Researcher: Let's start with the surface the binder covers on its target, a DUF1508 domain-containing protein from Micrococcales. It is mostly one face of a helix, flanked by strand and loop residues, and it is rich in arginine and histidine.
The target sequence is: MSTGARFQFVRIDPSDPVRMSSWIHHISRLTGIPADPAATPTHAVHLWHLVAGNHRVLARSASAFATVDEGWADVEAALEARDRLVARMARLESSRGYGWVLYDGSRAMMTSARWYTMERDRRESLRSTREALDVLAAAPRGGEELVADGGARA
The starting binder, a 73-residue minibinder, is: DEEDEEEEELTARLERLKEELMAAEARAMKDPELRDEIYELFFILYENPPDLNAGEKERFIEKAEAFLEAVRQ

Structure prediction before any mutation:
Amino acid sequence: MSTGARFQFVRIDPSDPVRMSSWIHHISRLTGIPADPAATPTHAVHLWHLVAGNHRVLARSASAFATVDEGWADVEAALEARDRLVARMARLESSRGYGWVLYDGSRAMMTSARWYTMERDRRESLRSTREALDVLAAAPRGGEELVADGGARA
Amino acid sequence: DEEDEEEEELTARLERLKEELMAAEARAMKDPELRDEIYELFFILYENPPDLNAGEKERFIEKAEAFLEAVRQ
């Protein structure tokens, strides 16, 4: 049970181009859409993680955002769309990797946290993600109820 | 006790590998295959270290060291 799940924002600064490119590569491999080096952001971006109560990342946003407020709008859209999200399974043949992406229509909304080494782990991560989305969508949400990032790490 | 020493050694090696990978970045960017590999290594280091057990750390270290050897060529 994903009791205590939360959204956590991560900021990637353009002064850290390696971290930014590694995230773009992760999304590209999961969605199967080749990364375009010319489209790499030149400004700070924010992305969200869905984090379980045991602190493991369950899912990562498939998009990056110019502001935290835009990221929260994406979280709200993901929660609103949760019952219609369609999972597409992804596979790395060369490294025995199993991943998933949740789509709203043609738009990738979020990805698995990583490539899992076993199909069972992928299946359980997806199930935990859907359960967390259900719980978080049902939770009371005031404008001041959640702190987007509990640690000042970014 | 021996397990604690091994875990501390693995953690120290991961920290050194992060520095070595950052130093190799410029050369890795010149070769598309090396570029893709270093991005995956960085993703693991930046995003997944708390999720890795000792065996996963050992496999990552082996992969990272082989990558660094390839970059030196």
């Amino acid at each position: 049970m994903s009791t205590g799940a939360r959204f956590q924002f991560v900021r990637i600064d353009p002064s850290d181009p390696v971290r930014m490119s590694s995230w773009i590569h992760h999304i590209s491999r999961l969605t199967g859409i080749p990364a375009d080096p010319a489209a790499t952001p030149t400004h700070a971006v924010h992305l969200w993680h869905l984090v379980a109560g045991n602190h493991r990342v369950l899912a990562r946003s498939a998009s990056a955002f110019a502001t935290v407020d835009e990221g929260w709008a994406d979280v709200e859209a993901a929660l609103e769309a949760r019952d219609r999200l369609v999972a597409r399974m992804a596979r790395l043949e060369s490294s025995r990797g199993y991943g998933w992406v949740l789509y709203d229509g043609s738009r990738a909304m979020m990805t698995s946290a990583r490539w899992y080494t076993m199909e069972r782990d992928r299946r359980e991560s997806l199930r935990s993600t859907r359960e967390a989305l259900d719980v978080l969508a049902a939770a009371p949400r005031g404008g001041e109820e959640l702190v987007a990032d509990g640690g000042a790490r970014a | 006790d021996e397990e604690d020493e091994e875990e501390e050694e693995l953690t120290a090696r991961l920290e050194r590998l992060k520095e070595e990978l950052m130093a190799a970045e410029a050369r890795a960017m010149k070769d598309p295959e090396l570029r893709d590999e270093i991005y995956e290594l960085f993703f693991i280091l930046y995003e997944n270290p708390p999720d890795l057990n000792a065996g996963e750390k050992e496999r990552f270290i082996e992969k990272a060291e082989a990558f660094l050897e390839a970059v030196r060529q």
What does that surface offer a partner?

Modeller: The target's helix presents Val18, Arg19, Ser21, Ser22, Trp23, His25, His26 and Arg29. Around it lie Arg60 on a strand and Asp16, Pro37, Arg56 and Arg114 in loops. So there is positive charge to pair with, plus a few greasy or aromatic patches. Everything here, structures and outcomes alike, is computed from a model's own scoring of the interface; nothing is measured. The starting binder isn't placed reliably, so its contacts can't be read.

Researcher: Take p.Glu40Asp, in the binder's second helix. What does it do?

Modeller: It is predicted to be tolerated, with no real change in the modelled interaction. Glu40 has no readable contacts, whereas Asp40 is placed with a hydrogen bond to the target's His25 and a salt bridge to its Arg29. An acid suits that basic pair, but the gain in contacts brings no gain overall. The parent sequence keeps Glu40.

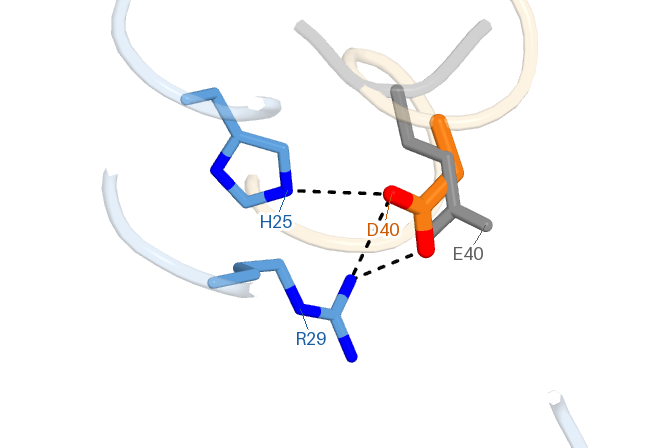
The binder's p.Glu40Asp, with the old side chain in gray, the new one in orange and the target's His25 and Arg29 in blue. Throughout, dashed lines are the polar contacts of just the one model drawn; some don't hold up in repeat predictions, and the text doesn't count them.

Researcher: Next, p.Phe42Thr + p.Glu47Lys + p.Asp51Glu, all in helix 2.

Modeller: The modelled interaction gets weaker. Neither version is placed reliably, so contacts can't explain why. Lysine for glutamate may sit poorly beside so basic a surface, but the three replacements can't be separated. None is kept.

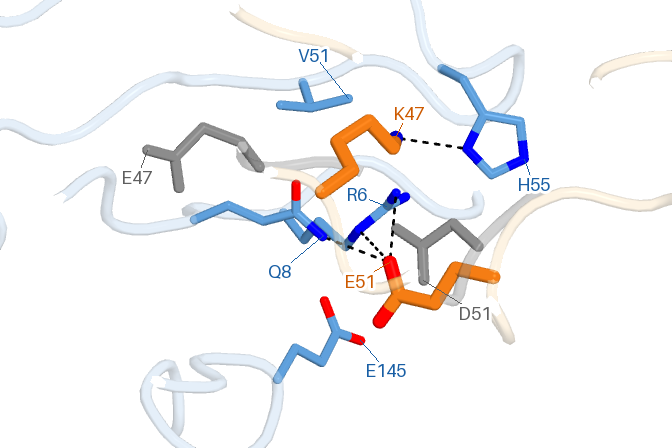
The binder's p.Glu47Lys and p.Asp51Glu near the target's Arg6, Gln8, Val51, His55 and Glu145, with the old binder laid onto the new pose.

Researcher: And p.Asp36Ser + p.Glu40Asp + p.Glu69Lys? Two are in helix 2, the last in helix 3.

Modeller: The modelled interface improves. Ser36 hydrogen-bonds to the target's His25 through its backbone, and Asp40 again reaches His25 and Arg29. Lys69 has no lasting contact with the target. Asp40 alone was neutral, so the gain may depend on its companions, but nothing shows which one. All three replacements enter the parent sequence.

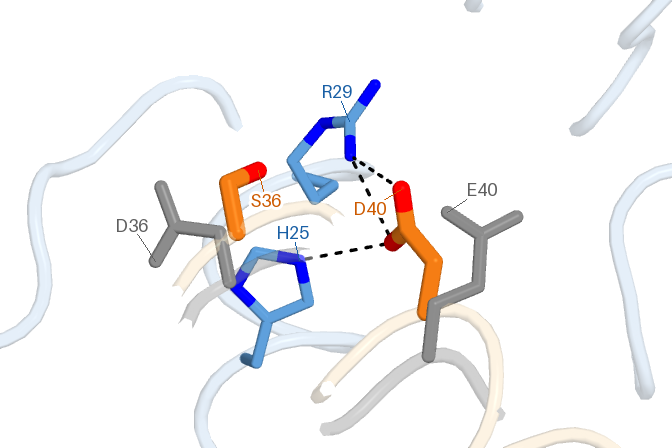
The binder's p.Asp36Ser and p.Glu40Asp beside the target's His25 and Arg29.

Researcher: Now p.Glu47Leu + p.Asp51Leu + p.Leu52Ile, at the end of helix 2 and into the loop.

Modeller: Together they are predicted to be badly damaging. In the parent sequence, Glu47 forms salt bridges with the target's Arg19 and Arg60, Asp51 hydrogen-bonds to Arg56 through its backbone, and Leu52 lightly meets Arg114. With the replacements, reliable placement is lost. Removing two acids from an arginine-rich area is a likely cause, though the set doesn't isolate it. The parent sequence stands.

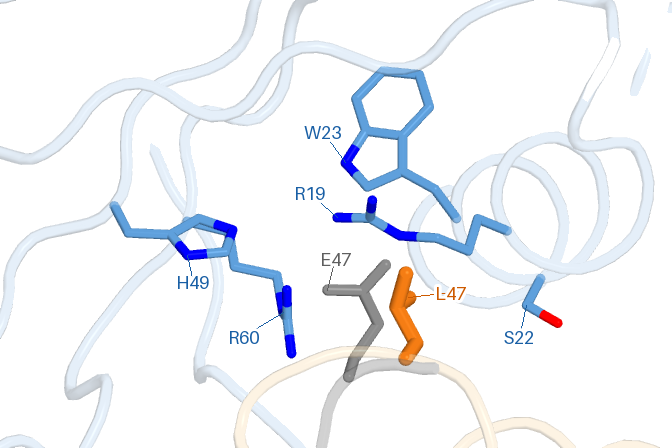
The binder's p.Glu47Leu near the target's Arg19, Ser22, Trp23, His49 and Arg60.

Researcher: What about p.Phe43Leu, in the middle of helix 2?

Modeller: The modelled interaction weakens. Phe43 lies against the target's Ser22, Trp23, His26 and Arg60; with Leu43 the binder is no longer placed reliably. Leucine is smaller and lacks the aromatic ring, which probably suits this patch less well. Phe43 stays.

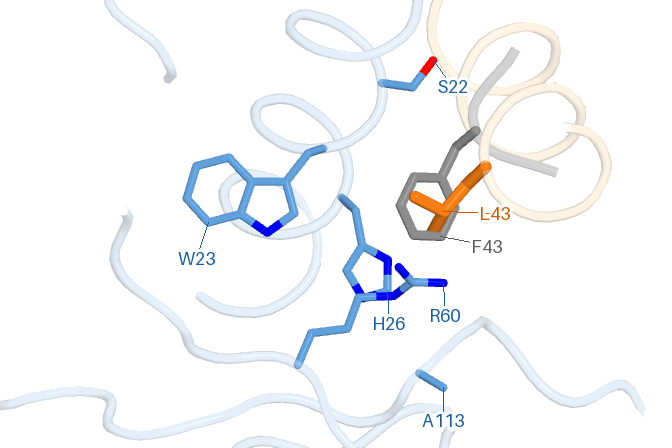
The binder's p.Phe43Leu near the target's Ser22, Trp23, His26, Arg60 and Ala113.

Researcher: In helix 1, p.Glu25His?

Modeller: This one is predicted to be advantageous. Glu25 only grazes the target's Val18, while the binder's new His25 rests firmly against it. An aromatic ring is probably better company for valine than a charged carboxylate. The binder's Glu56 also comes near the target's Asp121, an unhelpful pairing of like charges, yet the balance is favorable. His25 joins the parent sequence.

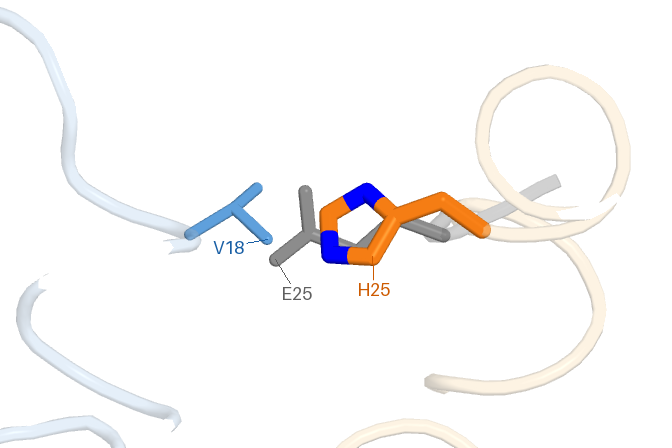
The binder's p.Glu25His beside the target's Val18.

Researcher: Then p.Arg35Met + p.Leu52Asn + p.Glu56Met, spread over helix 2, the loop and helix 3.

Modeller: The modelled interface deteriorates sharply, and reliable placement goes with it. Before the change, Arg35 brushes the target's Pro37, Leu52 lies along Arg114, and Glu56 forms a salt bridge with Arg114. Losing that charge pair may matter most, but the replacements came together and the blame stays shared. None is carried forward.

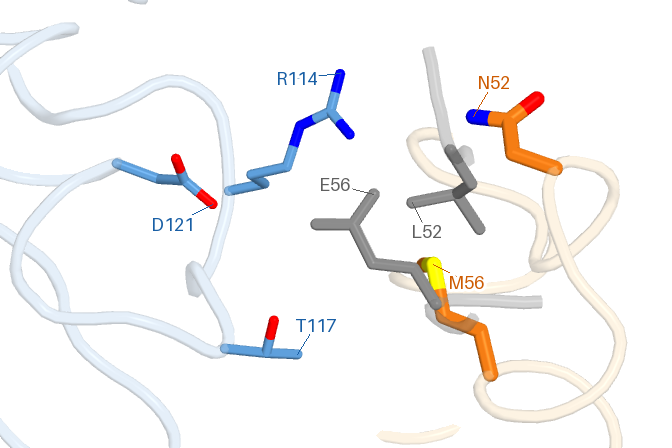
The binder's p.Leu52Asn and p.Glu56Met near the target's Arg114, Thr117 and Asp121.

Researcher: Back in helix 1, p.Met22Leu.

Modeller: The modelled interaction gets stronger. Both side chains nestle against the target's Val18, so the direct contact doesn't explain the gain. Elsewhere, Tyr46 and Arg59 lose contacts with the target's Asp16 and Thr117, while Glu56 no longer crowds Asp121. Relief of that repulsion could contribute. Leu22 is now part of the parent sequence.

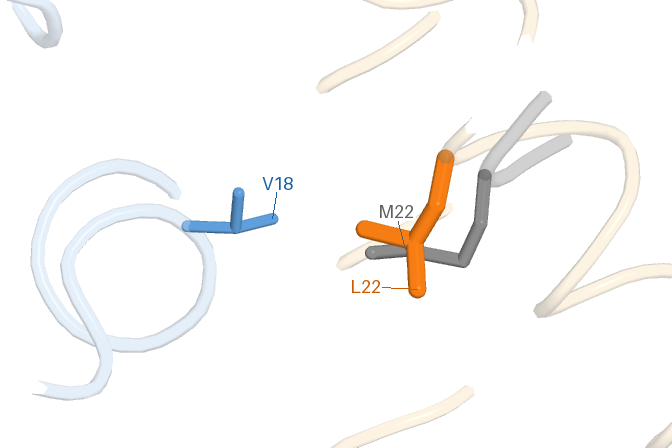
The binder's p.Met22Leu against the target's Val18.

Researcher: And p.Phe42Met, in helix 2?

Modeller: Here it is predicted to be damaging. Phenylalanine and methionine both touch the target's Val18, and no other contact shifts, so the contacts leave the result unexplained. Phe42 remains.

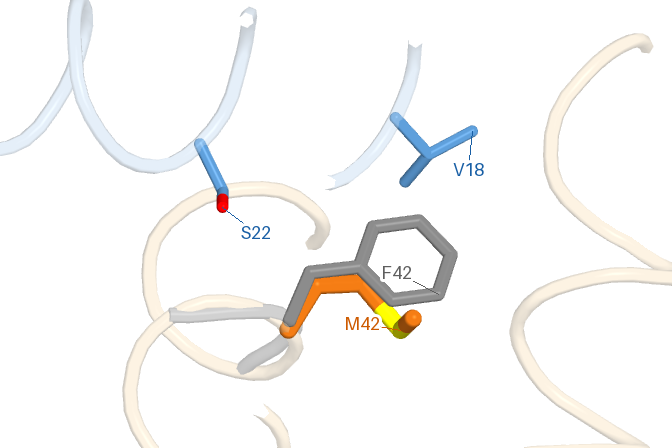
The binder's p.Phe42Met near the target's Val18 and Ser22.

Researcher: Asp40 is in the parent sequence now. What of p.Asp40Asn?

Modeller: It severely weakens the modelled interaction. Asp40's hydrogen bond to the target's His25 and salt bridge to Arg29 give way to glancing contacts with His25, Arg29 and Trp115. Asparagine is close in size but uncharged, so the missing negative charge is the probable reason. Asp40 is retained.

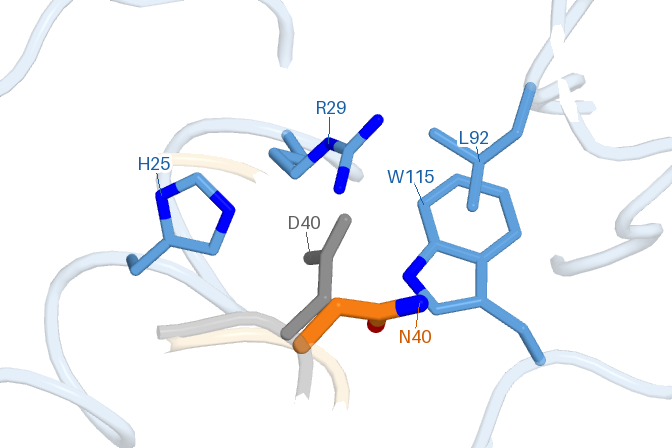
The binder's p.Asp40Asn near the target's His25, Arg29, Leu92 and Trp115.

Researcher: Consider p.Ala24Asp, in helix 1.

Modeller: It makes no appreciable difference to the modelled interface. Neither residue has a lasting contact with the target, which fits a neutral result, although the binder's Tyr46 regains contact with the target's Asp16. The parent sequence keeps Ala24.

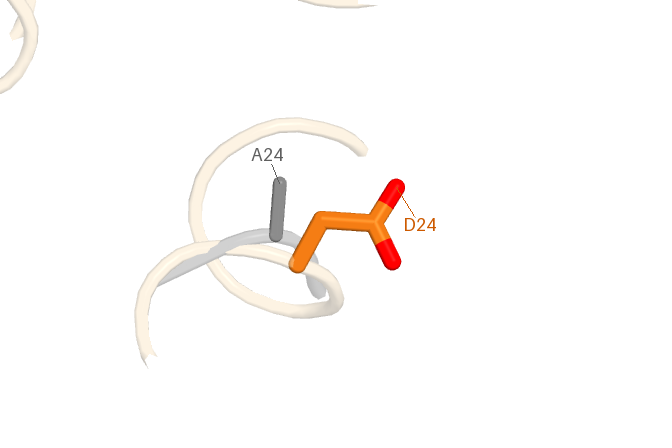
The binder's p.Ala24Asp, with no target residue close by.

Researcher: Near the start of helix 1, p.Glu5Arg.

Modeller: Also predicted to be tolerated, with the outcome essentially level. Position 5 makes no steady contact before or after, so even a reversal of charge seems to matter little there. Glu5 stays in place.

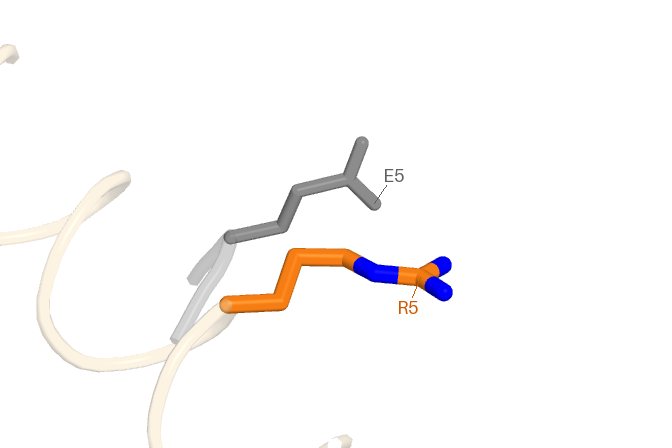
The binder's p.Glu5Arg, with no target residue nearby.

Researcher: In helix 2, p.Asn48Val?

Modeller: The modelled interface deteriorates. Asn48 hydrogen-bonds to the target's Arg60 and lies against Arg114; Val48 keeps only the second contact. Glu47 also loses some of its contact with Arg60. Valine's side chain can't hydrogen-bond, which probably accounts for the loss. Asn48 is kept.

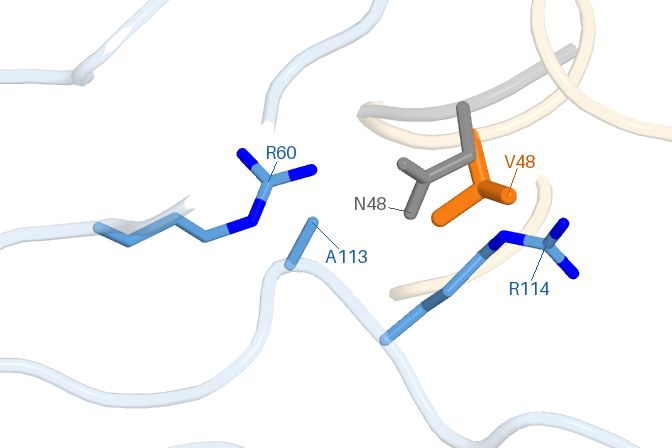
The binder's p.Asn48Val near the target's Arg60, Ala113 and Arg114.

Researcher: And p.Leu14Ile, in helix 1?

Modeller: Strongly damaging, according to the prediction. Position 14 has no steady contact with the target in either form. Still, Leu22 loses its hold on the target's Val18, even as Asp51 gains a salt bridge to Arg114 and Arg59 a contact with Thr117. The effect may be indirect, since isoleucine generally favors helices less than leucine does. Leu14 remains.

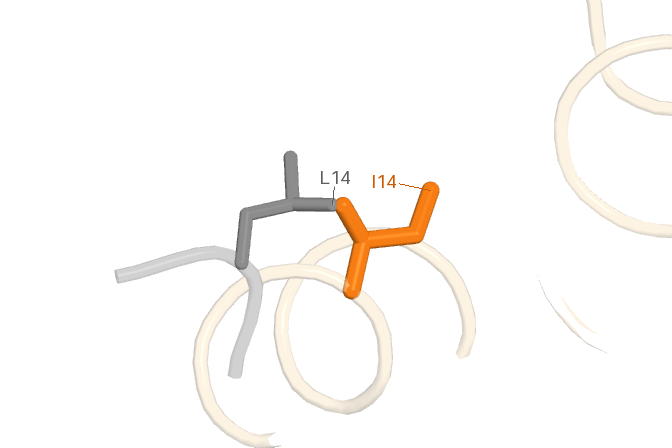
The binder's p.Leu14Ile, with no target residue within reach.

Researcher: In helix 3, p.Arg59Asp.

Modeller: The modelled interaction weakens. Asp59 actually sits closer to the target's Thr117 than Arg59 does. Around it, though, Asn48 and Leu52 lose their contacts with the target's Arg114, and Glu56 swaps its salt bridge from Arg114 to Arg56. Asp51 gains one to Arg114, which evidently doesn't compensate. The disturbance around Arg114 is the likelier reason. Arg59 stays.

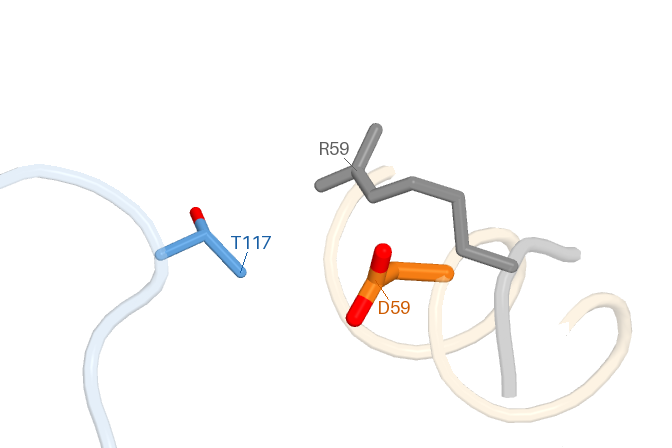
The binder's p.Arg59Asp beside the target's Thr117.

Researcher: What does p.Phe43Leu do in the current parent sequence?

Modeller: It is predicted to be highly damaging, a larger loss than in the earlier background. This time the binder is placed, and Leu43 still meets the target's His26 and Arg60 but not Ser22 or Trp23. Glu47 loses its salt bridge to Arg19, and Asn48 its hydrogen bond to Arg60. New contacts, including one from Ser36 to His25, don't make up for this. The smaller, non-aromatic side chain again seems a poor substitute. Phe43 is retained.

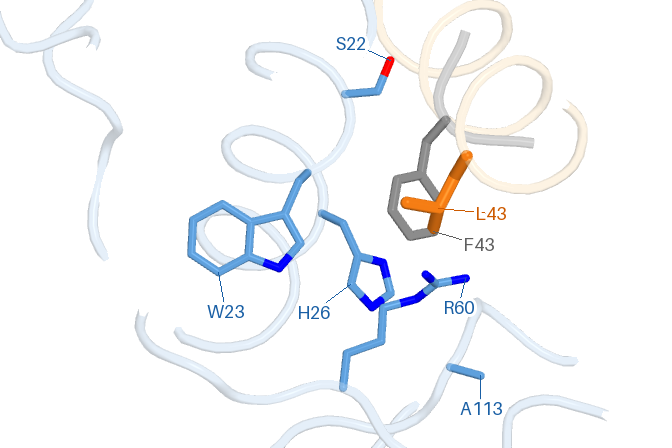
The binder's p.Phe43Leu, in the later background, near the target's Ser22, Trp23, His26, Arg60 and Ala113.

Researcher: Now p.Leu22Met + p.Phe43Leu + p.Leu52Ile.

Modeller: The modelled interface is much worse. Met22 still touches the target's Val18, Leu43 again misses Ser22 and Trp23, and Ile52 has only a light contact with Arg56 and Arg114. Asp40 also loses its hydrogen bond to His25. Leu43 is a plausible contributor, having been damaging alone, but the other two can't be apportioned a share. The parent sequence is unchanged.

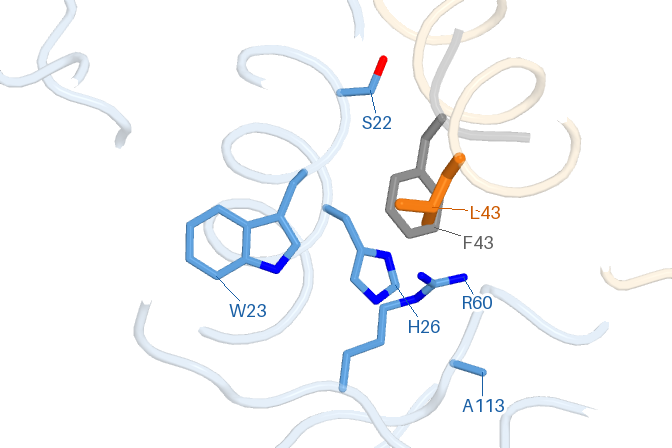
The binder's p.Phe43Leu, from the triple variant, near the target's Ser22, Trp23, His26, Arg60 and Ala113.

Researcher: Next, p.Asp31Thr + p.Ile38Tyr + p.Phe42Met, from the loop into helix 2.

Modeller: This combination strengthens the modelled interaction. Thr31 has no steady contact, Tyr38 lightly meets the target's Val18, and Met42 still rests on Val18. Tyr46 regains contact with Asp16. Met42 was damaging alone, so its effect appears to depend on context; Tyr38's added aromatic surface may help, but that isn't isolated. All three replacements enter the parent sequence.

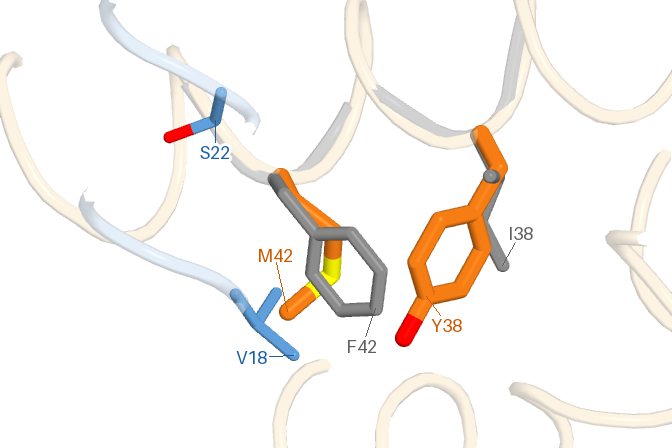
The binder's p.Ile38Tyr and p.Phe42Met near the target's Val18 and Ser22.

Researcher: And p.Tyr39His + p.Glu47Asp + p.Asn48Pro, all in helix 2?

Modeller: A large loss is predicted. His39 keeps the target's Ser21, Ser22 and His25 but misses Pro37; Asp47 holds Arg60 but not Arg19; Pro48 has no lasting contact. Asp51 gains a salt bridge to Arg114 while Glu56 loses its own. Proline commonly disrupts helices, so it is a suspect, though not an isolated one. None of the three is adopted.

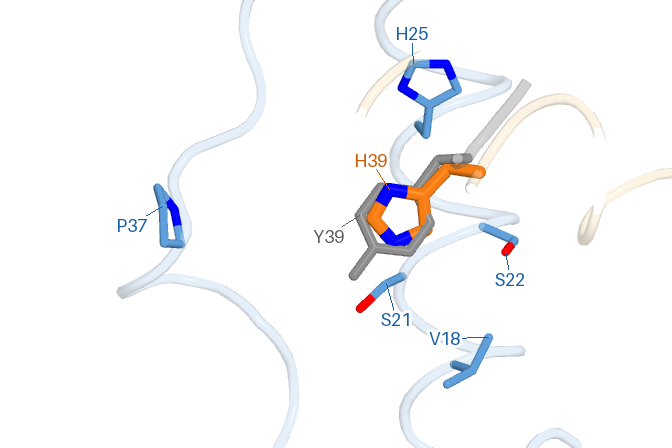
The binder's p.Tyr39His near the target's Val18, Ser21, Ser22, His25 and Pro37.

Researcher: Which sequence is best overall, then?

Modeller: The parent sequence that includes Thr31, Tyr38 and Met42. It also carries Leu22, His25, Ser36, Asp40 and Lys69, is predicted to be far better than the start, and is placed with confidence.
The final sequence is: DEEDEEEEELTARLERLKEELLAAHARAMKTPELRSEYYDLMFILYENPPDLNAGEKERFIEKAEAFLKAVRQ

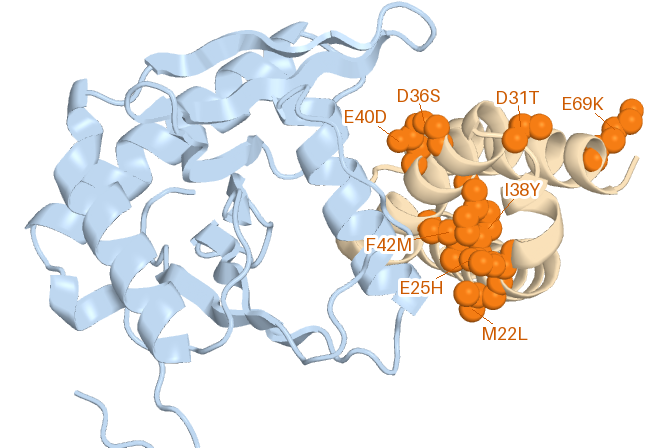
The whole final complex, with the target in pale blue, the binder in pale orange and the side chains that differ from the start as orange spheres.

Researcher: What does this target want from a binder?

Modeller: The predictions favor a second helix that matches acids to the target's basic residues. Asp40 serves His25 and Arg29, and its charge appears essential. Glu47 pairs with Arg19 and Arg60, and Glu56 in helix 3 with Arg114; replacing either looks unwise, though those replacements always came in company. Position 43 wants phenylalanine, since leucine fails there alone in two backgrounds. Position 48 wants a polar side chain such as asparagine, not valine. Tyr39 and Tyr46 add broad contacts, the latter never varied. Against Val18, leucine at 22 is favored over methionine, while the choice at 42 depends on its surroundings. Leu52 covers Arg114, but its replacements were never tested alone. Also best avoided are isoleucine at 14, despite its distance from the target, and aspartate at 59.